# A nanobody against a bacterial transcriptional regulator

An aspartate stands out at this site on a bacterial transcriptional regulator, its negative charge sitting beside two phenylalanines on the same helix. A second helix, bearing two histidines, lies alongside.

Target sequence: MTERADVVTLTYLVYDSSLESEVMEFLSDFEIRHFTQWLDILGKGGHSEPRLNSHTWPGTNHVVAILADKATEDHLYTLVAHVRKKTPGVGIKAFTVPVLRHS

Starting nanobody sequence: EVQLVESGGGLVQAGGSLRLSCAASGSISNSISLRWYRQAPGKQRELVASIMNSGVIVYVDSVKGRFTISRDNAENTLYLQMNSLKPEDTAVYYCWDRTKENPPVVYWGQGTQVTVSS

A model of the two together, with the target as the first chain:
Amino acid sequence: MTERADVVTLTYLVYDSSLESEVMEFLSDFEIRHFTQWLDILGKGGHSEPRLNSHTWPGTNHVVAILADKATEDHLYTLVAHVRKKTPGVGIKAFTVPVLRHS
Amino acid sequence: EVQLVESGGGLVQAGGSLRLSCAASGSISNSISLRWYRQAPGKQRELVASIMNSGVIVYVDSVKGRFTISRDNAENTLYLQMNSLKPEDTAVYYCWDRTKENPPVVYWGQGTQVTVSS
């Protein structure tokens, strides 16, 4: 296989569970149908409130992992930028890793 | 059913501008997303720009910084402002609406020709 034609990356989108509907609508609208999702993950970040699902620090994060081409990766980062601008203080983050091999 | 009618296409010199309009027969405030696609001669139809009801806007790389998608919900109209036009922007431009019907339905316009001369 040619490296240029099949290059993909794996992007993790970590977001406050309150954003679930907006994230799922975005994925559906761009026909991103293949992803792995973890629900109700606990986490603590830098400047957003902790997500520990407790009386003091309620709430959780969700994670989606998406193996995708460059165009789809760019769409995901556009979503992150949009959410950060629209609702400052609500946690959303993306990071991307190179993929050496996939099935 | 929603009917979409594009207008504002035409012949323009390279470097010029055009503003495309897409008038919808029904309310676009309930659309999941609104898009512009284009199809150049001998090529497949491609996404140009998308605006979601949430406000997320996406552009194909070749038009970023030159084209601006916008909507006016009160007038049920989608717009595409095209600046710094290039000969490679020559295509038929189509309006596209994905509604919140159950199940969601996609409607296409008939298209408007944009021709950019060098």

All structures and outcomes here are computed predictions, with no experimental check. Nanobody numbering is sequential along the chain.

The aspartate is the target's D29, which the nanobody meets with CDR1, CDR2 and CDR3. Each candidate is made from and compared with the template, the best design so far.

## CDR2 and its surroundings

Q: The binder's M52, in CDR2, packs against the target's E25, F26 and D29, while the backbone of S54 hydrogen-bonds to the target's H82. What does M52R/S54Q do?

A: Computed binding drops sharply, and no reliable complex emerges. Arginine might suit the nearby acids but cover F26 poorly, though either substitution could be responsible.

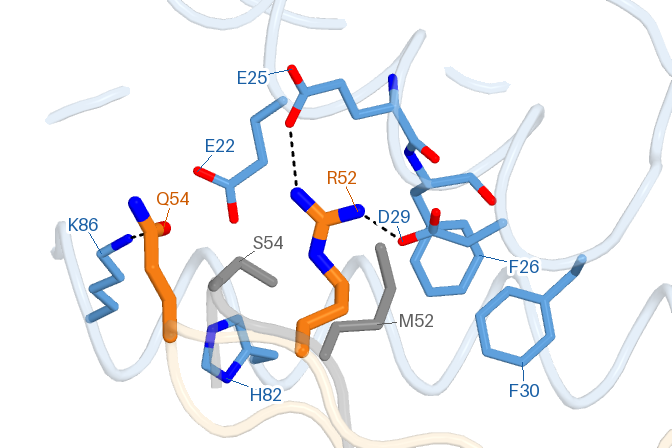
M52R/S54Q near the target's E25, F26, D29 and H82, with old side chains gray, new ones orange and target residues blue. Each close-up shows one of several predicted models, with close polar atoms joined by dashes; the text follows the consensus of the predictions, so the two can differ.

Q: Also in CDR2, S50 grazes the target's D29 and F30, and V56 rests on its F26 and H82. How does S50I/V56Y fare?

A: It comes out far behind in the prediction, with no dependable placement. Both side chains grow, so crowding at either position is plausible.

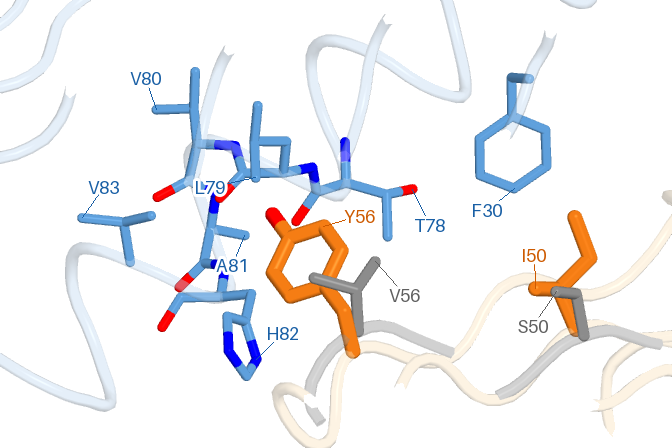
S50I/V56Y beside the target's F30, T78, L79 and H82.

Q: G55 in CDR2 lightly touches the target's H82. R98 in CDR3 packs against D29, forms a salt bridge with it and hydrogen-bonds to its backbone. What follows from G55S/R98Q?

A: Predicted binding is greatly reduced, and the pose becomes uncertain. Glutamine cannot form the salt bridge, but the loss of glycine may matter too.

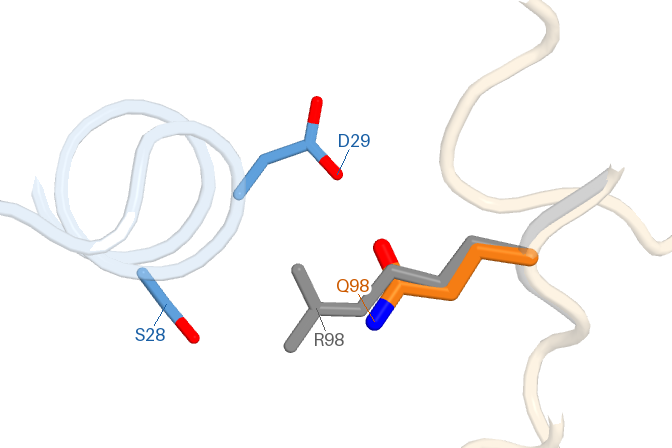
R98Q beside the target's S28 and D29.

## The area around H82

Q: What if V56R alone replaces the valine lying against the target's F26 and H82?

A: The predicted effect is strongly negative, leaving no credible pose. A long, charged side chain is probably a poor match for this largely nonpolar patch.

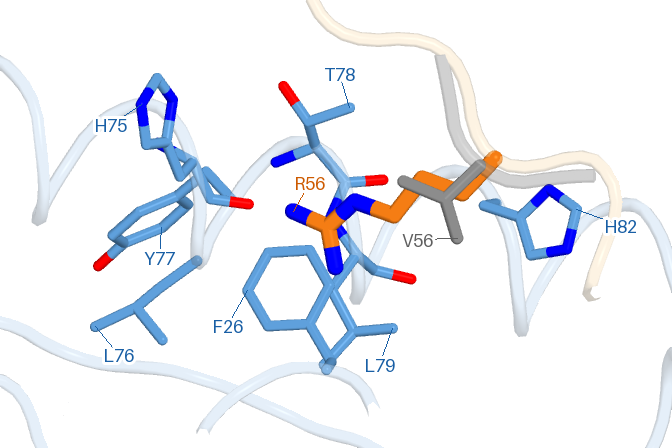
V56R near the target's F26, T78, L79 and H82.

Q: The binder's S54 reaches the target's H82 through its backbone. What happens with S54E?

A: Computed binding goes far down, and the nanobody has no clear placement. Glutamate keeps the backbone but adds bulk and a negative charge, which the target's E22 and E25 may repel.

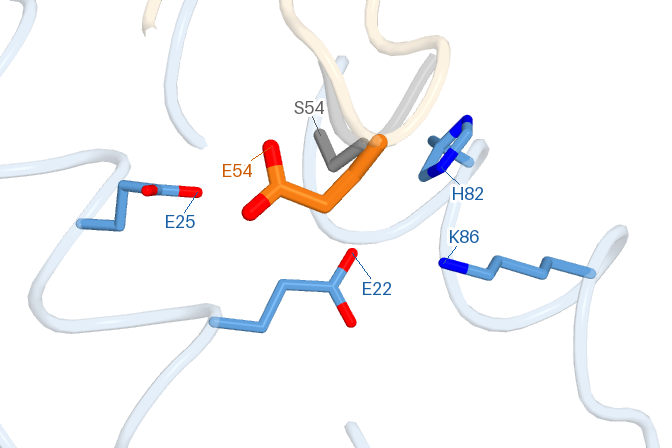
S54E with the target's E22, E25, H82 and K86.

## The contacts around D29

Q: I32 in CDR1 lies against the target's E25 and D29, which M52 also touches along with F26. How does I32L/M52F compare?

A: This candidate falls far behind in the prediction and yields no trustworthy complex. A rigid ring may not fit where flexible methionine does, although leucine's different branching could contribute.

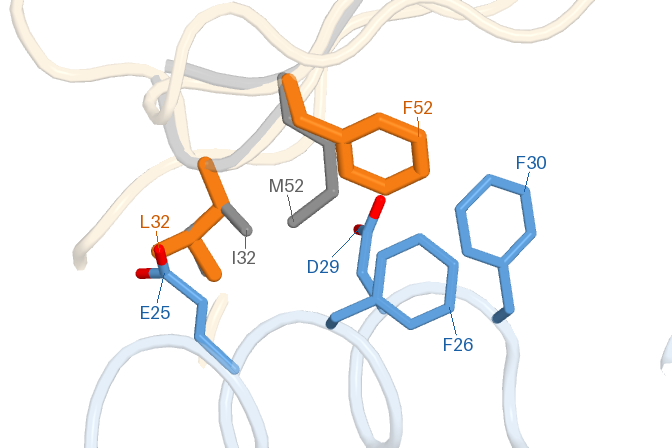
I32L/M52F facing the target's E25, F26, D29 and F30.

Q: The binder's R98 engages both the side chain and the backbone of D29. What does R98Y do?

A: Predicted binding is much reduced, with no settled pose. Tyrosine can donate a hydrogen bond but has no positive charge, which suggests that the salt bridge matters.

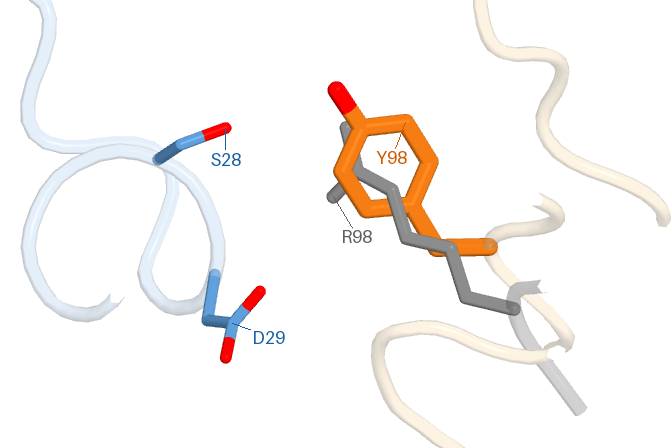
R98Y next to the target's S28 and D29.

## CDR2 between the two helices

Q: G55 makes only a glancing contact with the target's H82. What is the effect of G55S by itself?

A: The predicted effect is strongly negative, and no reliable pose remains. So faint a contact does not explain this, but glycine may allow a backbone turn that serine strains. This substitution could alone account for the G55S/R98Q result.

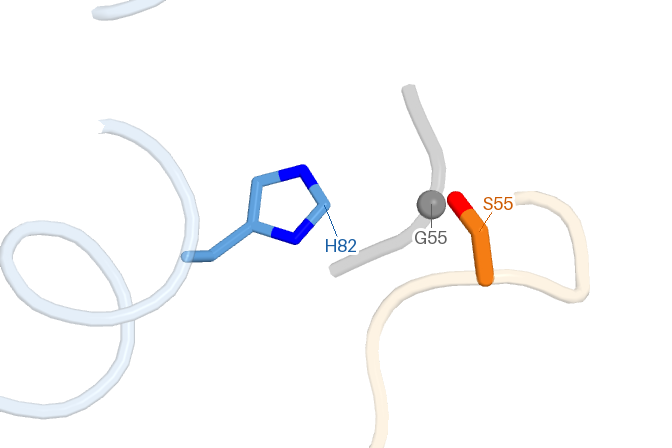
G55S beside the target's H82.

Q: V56 covers part of the target's F26 and H82. How does V56M fare?

A: Computed binding is about unchanged, so the template keeps valine. Methionine holds those contacts and also reaches T78 and L79. Its flexibility may carry a cost that offsets the wider packing.

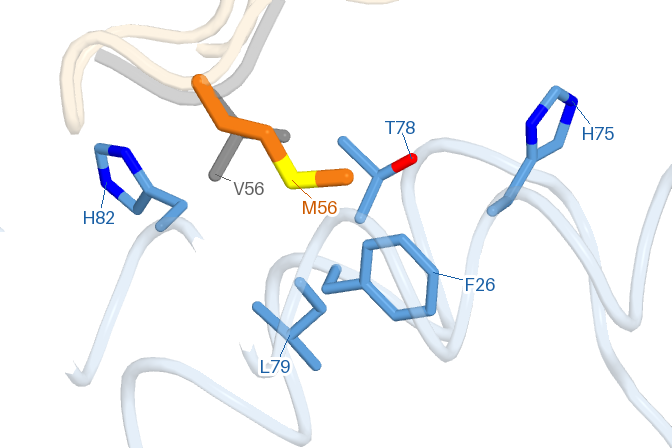
V56M among the target's F26, H75, T78, L79 and H82.

Q: V56L replaces the same valine against F26 and H82, while P104S replaces a CDR3 proline with no lasting target contact. What does V56L/P104S do?

A: It comes out ahead in the prediction and becomes the template. L56 packs against the target's F26, L79 and H82, while S104 still makes no steady contact. Leucine plausibly fills the patch better than valine, with less flexibility than methionine, but the two substitutions are never separated.

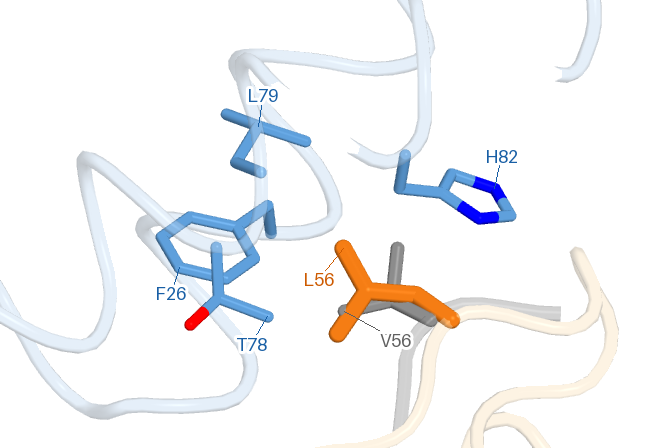
V56L with the target's F26, T78, L79 and H82.

Q: In this template, the backbone of S54 hydrogen-bonds to the target's K86. What comes of S54H?

A: Computed binding goes down, and serine stays. H54 hydrogen-bonds to the target's H82 instead of K86. Taken with the glutamate result, this suggests that larger side chains disturb the loop's seating.

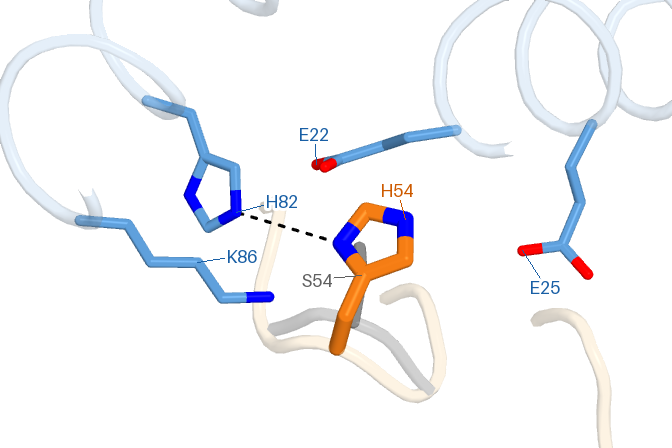
S54H near the target's E22, E25, H82 and K86.

## Around the target's F26 and F30

Q: M52 spans the target's E25, F26 and D29. What happens with M52K?

A: Predicted binding is sharply reduced, and no convincing complex forms. Despite the neighbouring acids, the position seems to need nonpolar packing on F26, where lysine's charge could be partly buried.

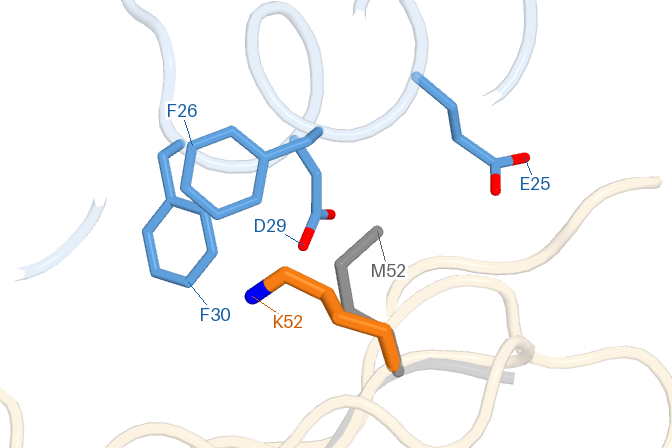
M52K facing the target's E25, F26, D29 and F30.

Q: V58 in CDR2 touches the target's F30 and H75. How does V58Y compare?

A: Predicted binding is improved, and V58Y joins the template. Tyrosine gives up F30 and packs against H75 and T78. Its broad ring and polar tip probably suit this partly polar helix face.

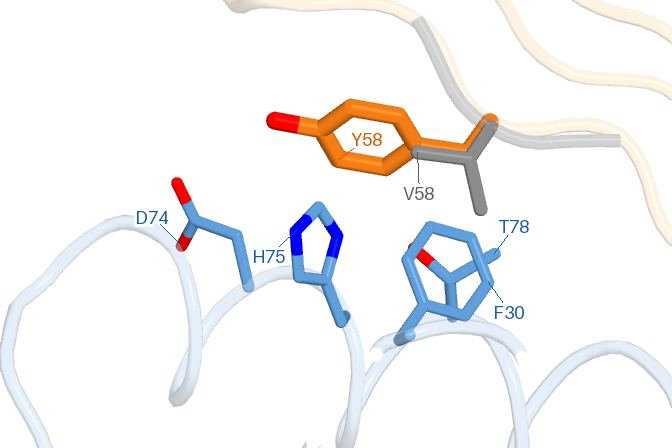
V58Y with the target's F30, D74, H75 and T78.

Q: The binder's I32 rests on E25 and D29, and its Y58 on H75 and T78. What does I32L/Y58F do?

A: It comes out behind in the prediction, so neither substitution is kept. L32 touches the same residues as isoleucine, whereas F58 retains H75 but loses T78. That points tentatively to the missing hydroxyl, without clearing I32L.

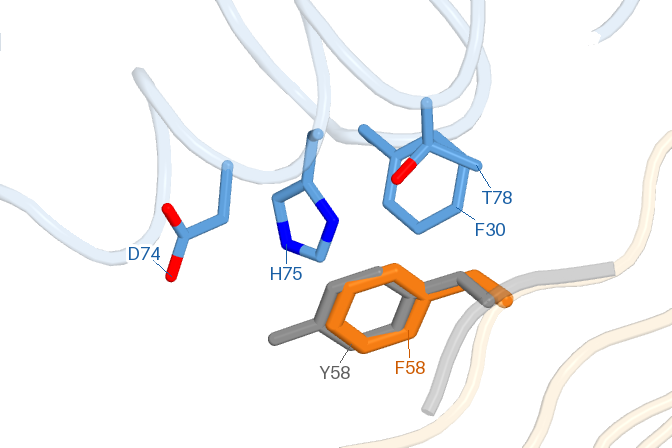
Y58F beside the target's F30, D74, H75 and T78.

Q: The binder's S50 now only brushes the target's F30. What is the effect of S50T?

A: Computed binding goes up, and the template takes on threonine. T50 packs against F30, probably because its extra methyl group closes a small gap while the hydroxyl is retained.

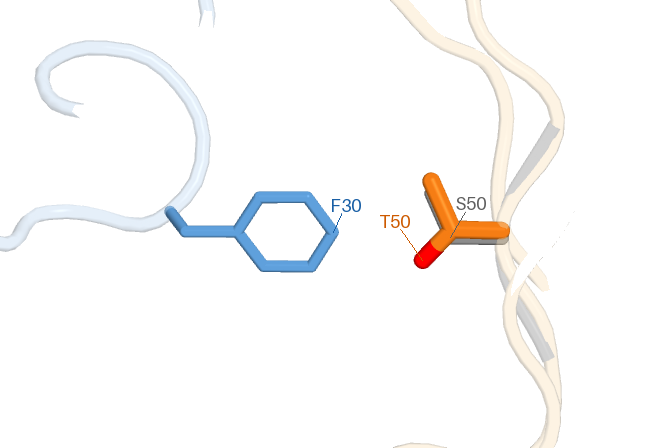
S50T next to the target's F30.

Q: S33 in CDR1 hydrogen-bonds to the target's D29, and I57 in CDR2 skims its T78. How does S33Y/I57Y fare?

A: The predicted effect is strongly negative, with no dependable pose, and the template stands. Tyrosine may be too long to reproduce serine's bond to D29, though I57Y could also be responsible.

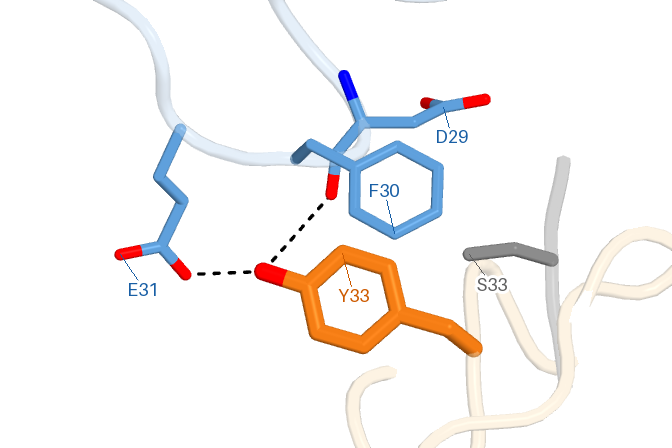
S33Y near the target's D29, F30 and E31.

## The interface as a whole

The best design carries S50T/V56L/V58Y/P104S. It comes out far ahead of the starting nanobody in the prediction, and its modelled interface is moderately confident.

Final nanobody sequence: EVQLVESGGGLVQAGGSLRLSCAASGSISNSISLRWYRQAPGKQRELVATIMNSGLIYYVDSVKGRFTISRDNAENTLYLQMNSLKPEDTAVYYCWDRTKENPSVVYWGQGTQVTVSS

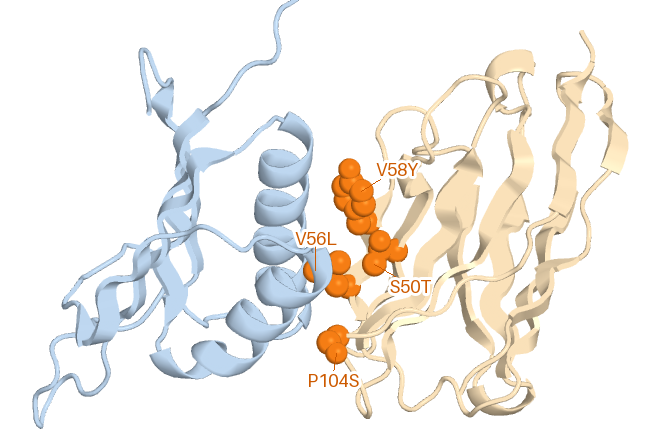
The final complex, with the target pale blue, the binder pale orange and side chains that differ from the start as orange spheres.

At the target's D29, the predictions favor keeping positive charges and hydrogen-bond donors. The binder's S33 supplies a hydrogen bond, R35 and R98 form salt bridges, and I32 packs alongside. R98 also pairs with E31 in the final model. Of these positions, only R98 is tested alone.

Along the two helices, they favor uncharged side chains of well-matched size: threonine at 50 against F30, methionine at 52 against F26, leucine at 56 among F26, T78, L79 and H82, and tyrosine at 58 over D74, H75 and T78. The loop seems to need glycine at 55 and a small residue at 54, whose backbone bonds to H82 and K86. The framework's D61 remains near the like-charged D74 of the target, an untested feature.

The predictions argue against positive charge at 52 or 56, larger or acidic side chains at 54, and giving up G55 or R98. Acids on the target do not make every nearby position suitable for a basic residue.